A site made mostly of loops poses an awkward chemical problem: a binder must cover exposed prolines, cysteines and aromatic rings while accommodating the charged groups among them. Such was the site on the phosphatidylethanolamine-binding protein from Methanosarcinales, the target of a 92-residue minibinder.

Target sequence: MENDKENTFTISTNSFENNGEIPSRYTCEGDNINPELIPGILPEDAKSLVLIVDDPDAPRGTFTHWIIWNIEPGSIINEDTIPGVQGLNDFKTKEYAGPCPPSGTHRYFFRIYALDTMLDLESGSTRPILEQAMQDHIIAEAELMGTYSRE

Starting binder sequence: GKISEILEPDGVSEKILNVILKKFELAQKKYDGVKEEKVYAGQVDYDPKTKIYKVALAYEKDGELRFLFIDFYDDEDVDSEDDSGIKTSKGR

Predicted complex (target, then binder):
Amino acid sequence: MENDKENTFTISTNSFENNGEIPSRYTCEGDNINPELIPGILPEDAKSLVLIVDDPDAPRGTFTHWIIWNIEPGSIINEDTIPGVQGLNDFKTKEYAGPCPPSGTHRYFFRIYALDTMLDLESGSTRPILEQAMQDHIIAEAELMGTYSRE
Amino acid sequence: GKISEILEPDGVSEKILNVILKKFELAQKKYDGVKEEKVYAGQVDYDPKTKIYKVALAYEKDGELRFLFIDFYDDEDVDSEDDSGIKTSKGR
Repeated sequence: MENDKENTFTISTNSFENNGEIPSRYTCEGDNINPELIPGILPEDAKSLVLIVDDPDAPRGTFTHWIIWNIEPGSIINEDTIPGVQGLNDFKTKEYAGPCPPSGTHRYFFRIYALDTMLDLESGSTRPILEQAMQDHIIAEAELMGTYSRE
Repeated sequence: GKISEILEPDGVSEKILNVILKKFELAQKKYDGVKEEKVYAGQVDYDPKTKIYKVALAYEKDGELRFLFIDFYDDEDVDSEDDSGIKTSKGR
């Protein structure tokens, strides 16, 4: 019997399989909205979640598409929603920016972190500022990966 | 200009940058809402197997994030009027 209750924190979606193709609906070639995201079993002490979406295959190195913190634990993140406080992505906006590789097939990681605290950061904070504030507060993390290439 | 500043980290040659700038001028004629002051970010990729430069520029139209794609062969003439490799994304 497989038992995921051994404190495995996960993130999944109904929109694509881990390591599968991201539907164009969630990309720059479609509706450019976030997919539904489903956190798995949360640590008991989780006070908030952080979500970071990035592309490590971008020409200049890792390109951040979405950052969001103070997400309430225990809820499904619905598609096309703002479940927390948004920070600045590498497109210099605060909104979800879907996969948009200039060429080739890129990997897009939906990274989720369970924190033992809420964060006191202003909307529009950058990823380095967010990561510094998360330091020593991360009690679990997980990722979901999808691929995308433009036609 | 603003496009040159956005793409400076990509390190493309002056010739390739000038091709991109010409293609951006063509894009502004081809698509409503493509304006230099609305462009926020961009990247250039080059595939030596196909010899194609692929440019993606992020811009705003009607309050929504959109993308402009500019593709051209590495031997493209800087004065070329070919806009066949220029298209925009379908954003919200």

All structures and binding effects described here were predicted by computation, and none was measured. Each variant was built on and compared with the baseline, the best design up to that point. Substitutions always refer to the binder.

## Variant 1: positions 10 and 69

The substitutions p.Asp10Tyr and p.Phe69His were made together. Helical Asp10 had formed a salt bridge with target Arg60, while Phe69, in strand 3, had rested against target Cys28, Cys100 and Arg150. Predicted affinity was severely compromised, and the starting design was kept. No reliable binding pose emerged, so the loss could not be traced to a contact or to either substitution.

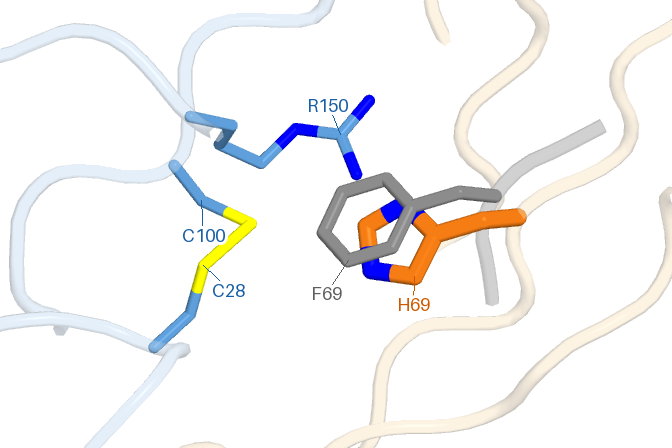
The p.Phe69His site, with the old side chain in gray, the new one in orange, and target Cys28, Cys100 and Arg150 in blue. The close-ups each come from a single predicted structure, whose polar contacts are dashed; the description keeps to bonds found in a majority of the models.

## Variant 2: position 54

In strand 2, p.Lys54His replaced a lysine lying against target Pro102 and Ser103. The computed verdict was beneficial, and this variant became the baseline. Histidine kept both partners; its compact ring may have fitted the proline better than a long, charged chain.

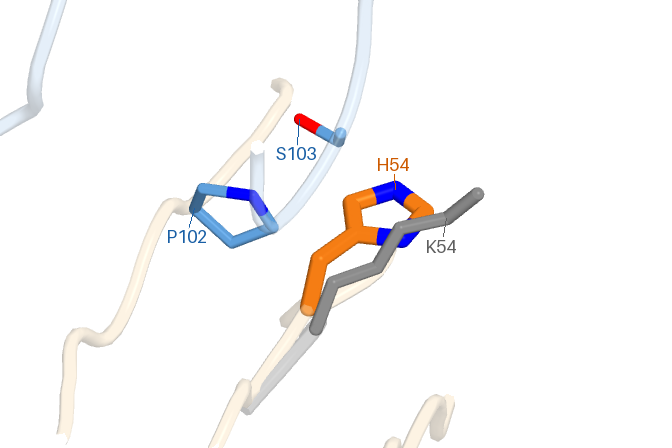
The p.Lys54His substitution beside target Pro102 and Ser103.

## Variant 3: position 43

In strand 1, p.Gln43Phe replaced a glutamine touching target Pro59, Phe63 and Pro102. Affinity was estimated to be lower than that of the baseline, so glutamine stayed. Phenylalanine met the same residues, but a rigid ring perhaps fitted among them less easily than a slender, flexible chain.

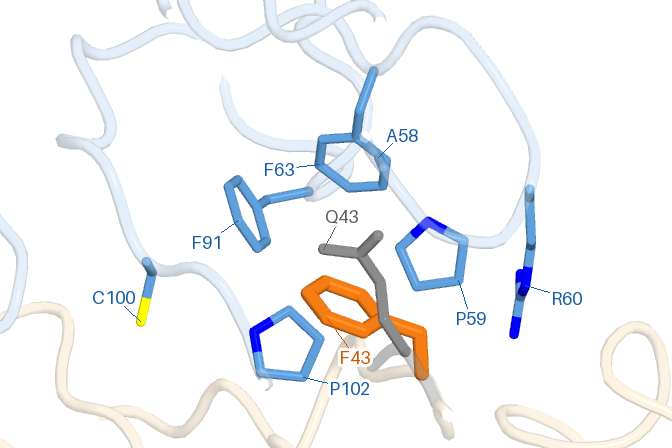
The p.Gln43Phe substitution among target residues including Pro59, Phe63 and Pro102.

## Variant 4: positions 18 and 54

This variant combined p.Asn18Asp with p.His54Tyr. Asn18, in helix 2, had no persistent target partner, whereas His54 lay against target Pro102 and Ser103. Modelled affinity was compromised, and neither substitution was kept. Tyr54 retained those contacts, Asp18 remained unengaged, and binder Tyr40 gained contact with target Phe91. Tyrosine may have been too large at position 54, although the added charge at 18 could also have mattered.

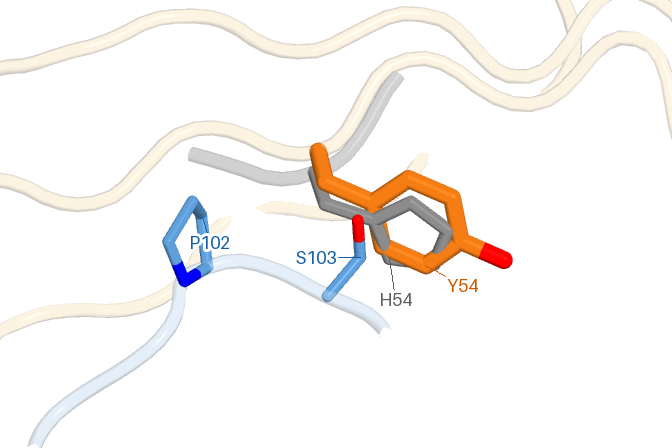
The p.His54Tyr substitution beside target Pro102 and Ser103.

## Variant 5: positions 9 and 67

Here p.Pro9Val accompanied p.Phe67Ile. Pro9, in helix 1, had touched target Arg60, and Phe67, in strand 3, had covered target Cys28, Phe91 and Cys100. The pair was predicted to be detrimental and was dropped. Val9 still met Arg60 and binder Tyr40 reached target Phe91, but Ile67 lost Cys28. Isoleucine probably spanned this patch less well than a ring, though valine may have shared responsibility.

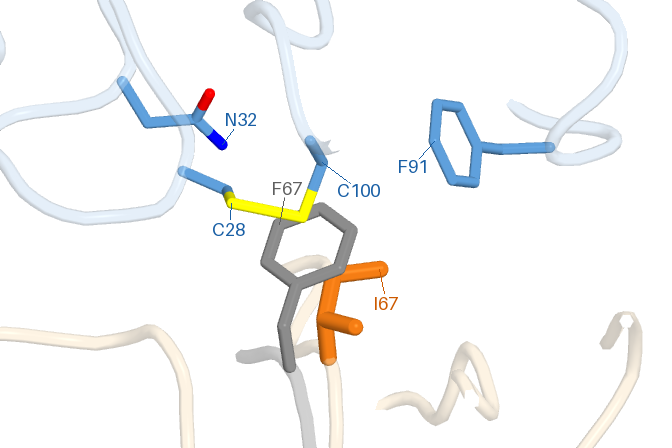
The p.Phe67Ile substitution with target Cys28, Asn32, Phe91 and Cys100.

## Variant 6: position 9

The single substitution p.Pro9Ala removed the proline beside target Arg60. Estimated affinity fell below that of the baseline, which was retained. Alanine still touched Arg60, but binder Ile6 lost its backbone hydrogen bond to that arginine, and binder Gln43 parted from target Pro59. These losses suggested a shift in how the binder sat against the loop.

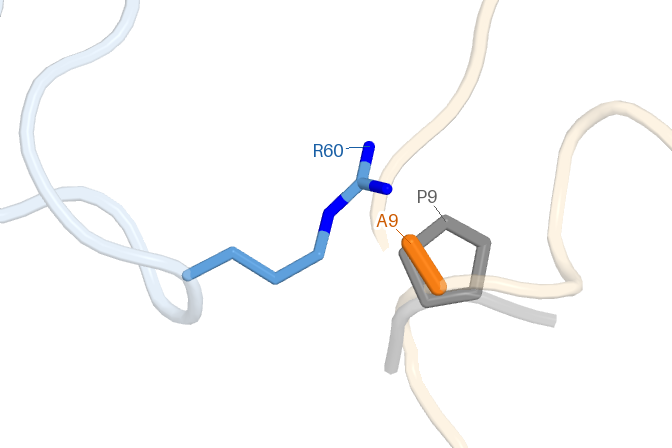
The p.Pro9Ala substitution next to target Arg60.

## Variant 7: position 90

In a binder loop, p.Lys90Tyr replaced a lysine hydrogen-bonded to the backbone of target Gly30. Predicted affinity was compromised, so lysine remained. Tyrosine found no lasting partner, and the uncompensated loss of the hydrogen bond was the likely cost.

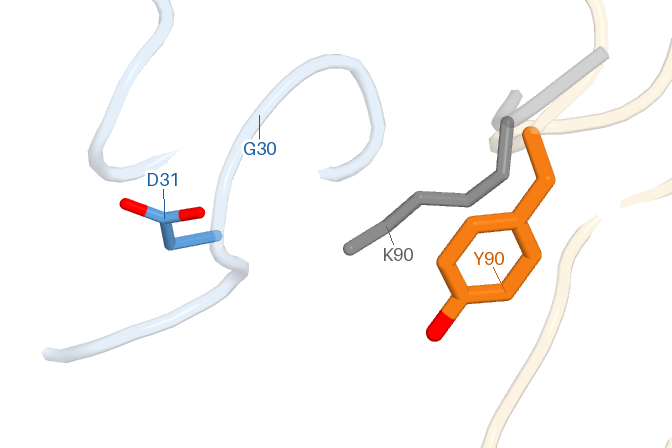
The p.Lys90Tyr substitution near target Gly30 and Asp31.

## Variant 8: position 54

The substitution p.His54Pro changed the strand residue facing target Pro102 and Ser103. The computed verdict was strongly detrimental, and histidine stayed. The binder could not be placed with confidence. Proline lacks an amide hydrogen and restricts the backbone, so it may have disrupted strand 2 itself.

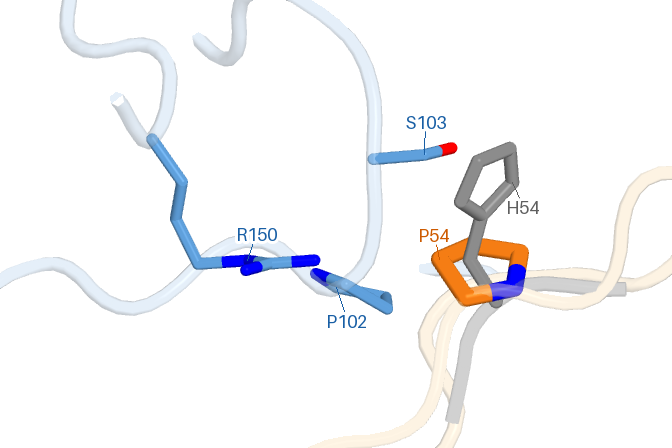
The p.His54Pro variant laid onto the earlier design's pose, with target Pro102, Ser103 and Arg150.

## Variant 9: position 56

Further along strand 2, p.Ala56Leu enlarged a residue that had touched target Pro102. Affinity was estimated to be far higher than that of the baseline, and leucine was carried forward. It contacted target Phe91 and Cys100 instead, joining binder Phe67 on that patch. The longer side chain probably buried nonpolar surface beyond the reach of a methyl group.

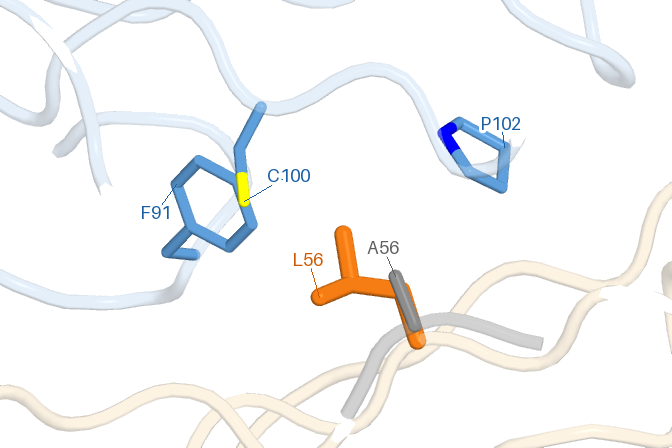
The p.Ala56Leu substitution with target Phe91, Cys100 and Pro102.

## Variant 10: position 10

This time p.Asp10Tyr was made alone, replacing an aspartate that both leaned on target Arg60 and formed a salt bridge with it. Predicted affinity improved, giving a new baseline. Tyrosine lay against target Pro59 and Arg60, and this packing apparently outweighed the ion pair, which can be worth little when exposed to water. In hindsight, suspicion in variant 1 fell on p.Phe69His, although the backgrounds differed.

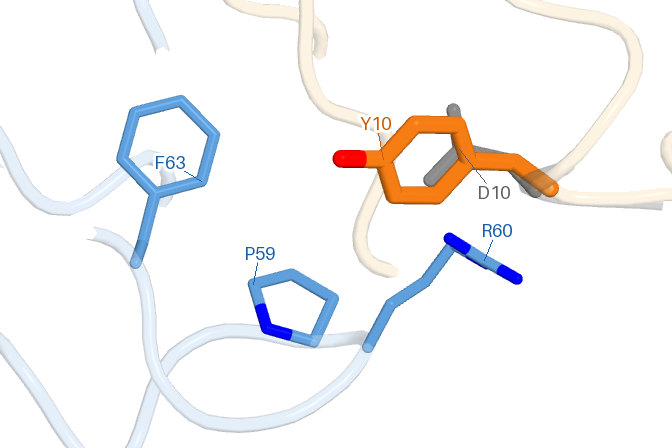
The p.Asp10Tyr substitution with target Pro59, Arg60 and Phe63.

## Variant 11: position 9

The substitution p.Pro9Asp replaced a proline that now met target Arg60 through both packing and a backbone hydrogen bond. It was predicted to be inconsequential and was not adopted. Aspartate preserved both interactions. Proline was therefore apparently dispensable in this background, perhaps because the hold on Arg60 survived, whereas it had partly slipped with alanine.

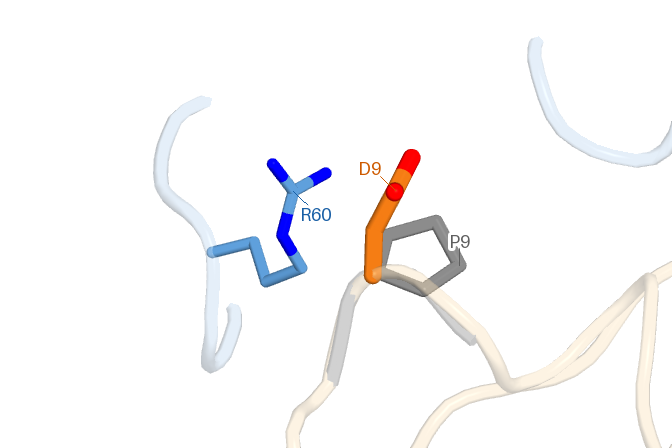
The p.Pro9Asp substitution next to target Arg60.

## Variant 12: position 43

With p.Gln43Met, the glutamine against target Pro59, Phe63 and Pro102 was replaced again. Estimated affinity was close to that of the baseline, which stood. Methionine kept these partners and added target Ala58, while binder Leu65 lost contact with target Glu95. Taken with the phenylalanine result, this suggested that flexibility and shape mattered more here than polarity.

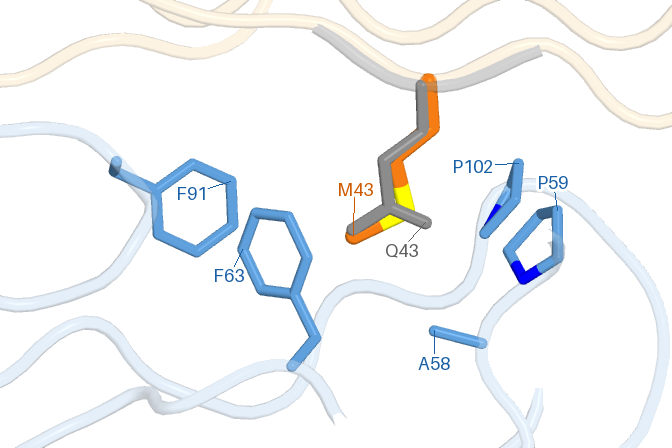
The p.Gln43Met substitution among target residues including Ala58, Pro59, Phe63 and Pro102.

## Variant 13: positions 41 and 69

This variant paired p.Ala41Gly with p.Phe69Tyr. Ala41, in strand 1, had touched target Phe91, and Phe69 had met target Cys28, Cys100 and Arg150. Modelled affinity was essentially unaltered, and neither substitution was kept. Tyr69 lost Cys28 but hydrogen-bonded to the backbone of target Pro101. Gly41 only grazed Phe91, and binder Tyr10 lost target Pro59. Gains and losses may have cancelled.

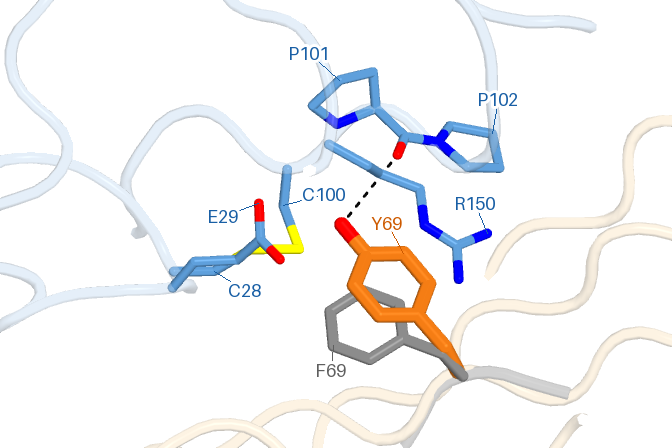
The p.Phe69Tyr substitution among target residues including Cys28, Cys100, Pro101 and Arg150.

## Variant 14: positions 58 and 89

Here p.Ala58Gly came with p.Ser89Thr. Ala58, in strand 2, had rested on target Phe91, while Ser89, in a binder loop, scarcely reached target Cys28. The computed verdict was beneficial, and both entered the baseline.

Each new residue made only marginal contact, but the interface shifted elsewhere. Binder Leu65 reached target Phe91 and exchanged its packing against target Glu95 for a backbone hydrogen bond, and binder Phe67 gained target Asn32. Removing the methyl group may have let strand 3 settle closer, although neither substitution was tested alone.

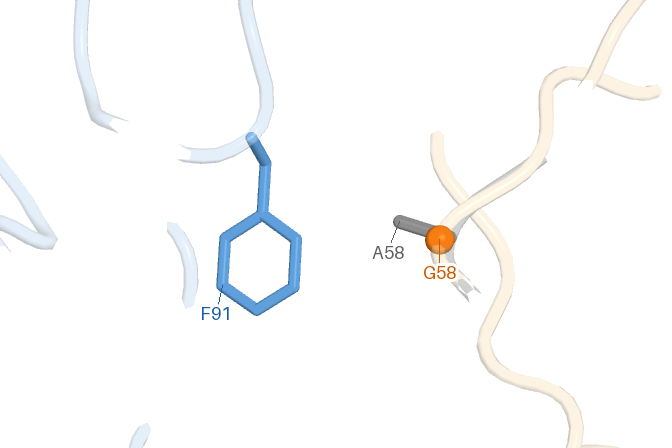
The p.Ala58Gly substitution beside target Phe91.

## Variant 15: positions 54 and 56

The substitutions p.His54Asp and p.Leu56Tyr both lay in strand 2. His54 had faced target Pro102 and Ser103, and Leu56 target Phe91 and Cys100. Affinity was estimated to be far lower than that of the baseline, and both were discarded. No trustworthy pose was available to explain the loss. A carboxylate against proline, an oversized ring on the nonpolar patch, or both could have been responsible.

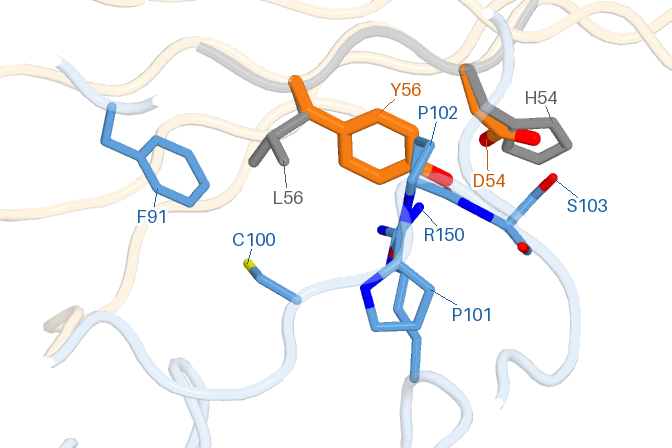
The variant carrying p.Leu56Tyr and p.His54Asp laid onto the earlier design's pose, with target residues including Phe91, Cys100, Pro102 and Ser103.

## The resulting design

The best design was variant 14, carrying p.Asp10Tyr, p.Lys54His, p.Ala56Leu, p.Ala58Gly and p.Ser89Thr. It was predicted to bind far better than the start, with a confidently modelled interface.

Final binder sequence: GKISEILEPYGVSEKILNVILKKFELAQKKYDGVKEEKVYAGQVDYDPKTKIYHVLLGYEKDGELRFLFIDFYDDEDVDSEDDSGIKTTKGR

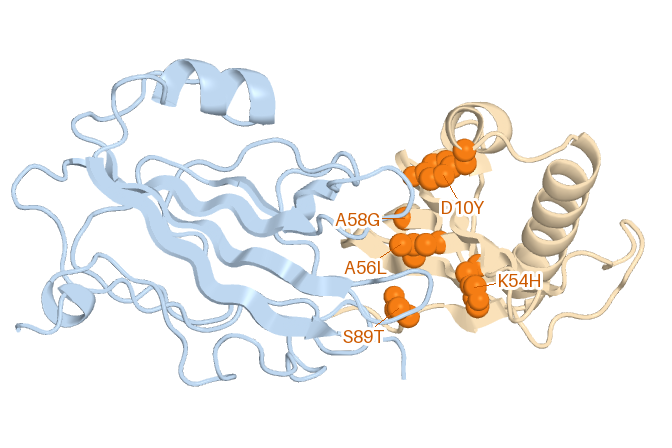
The whole final complex, with the target in pale blue, the binder in pale orange, and side chains differing from the start as orange spheres.

The predictions favored a nonpolar center, with binder Leu56, Leu65 and Phe67 gathered on target Phe91, and Leu56, Phe67 and Phe69 on target Cys100. Around it, they favored a compact histidine at binder position 54 against target Pro102, a flexible glutamine or methionine at 43, and tyrosine at 10 against target Arg60, with proline or aspartate at 9. Glycine at 58 and threonine at 89 were favored as a pair. Polar links, untested by substitution, joined binder Asp45, Asp71 and Arg92 to target Ser103, Arg150 and Asp80, respectively.

On the binder, the predictions disfavored proline at 54 most strongly among single substitutions, and also phenylalanine at 43, alanine at 9 and tyrosine at 90. Histidine at 69, isoleucine at 67, tyrosine at 54 or 56 and aspartate at 54 were suspect only from paired substitutions. Overall, the modelled site rewarded side chains sized to its nonpolar patches, and extra bulk helped only where there appeared to be room for it.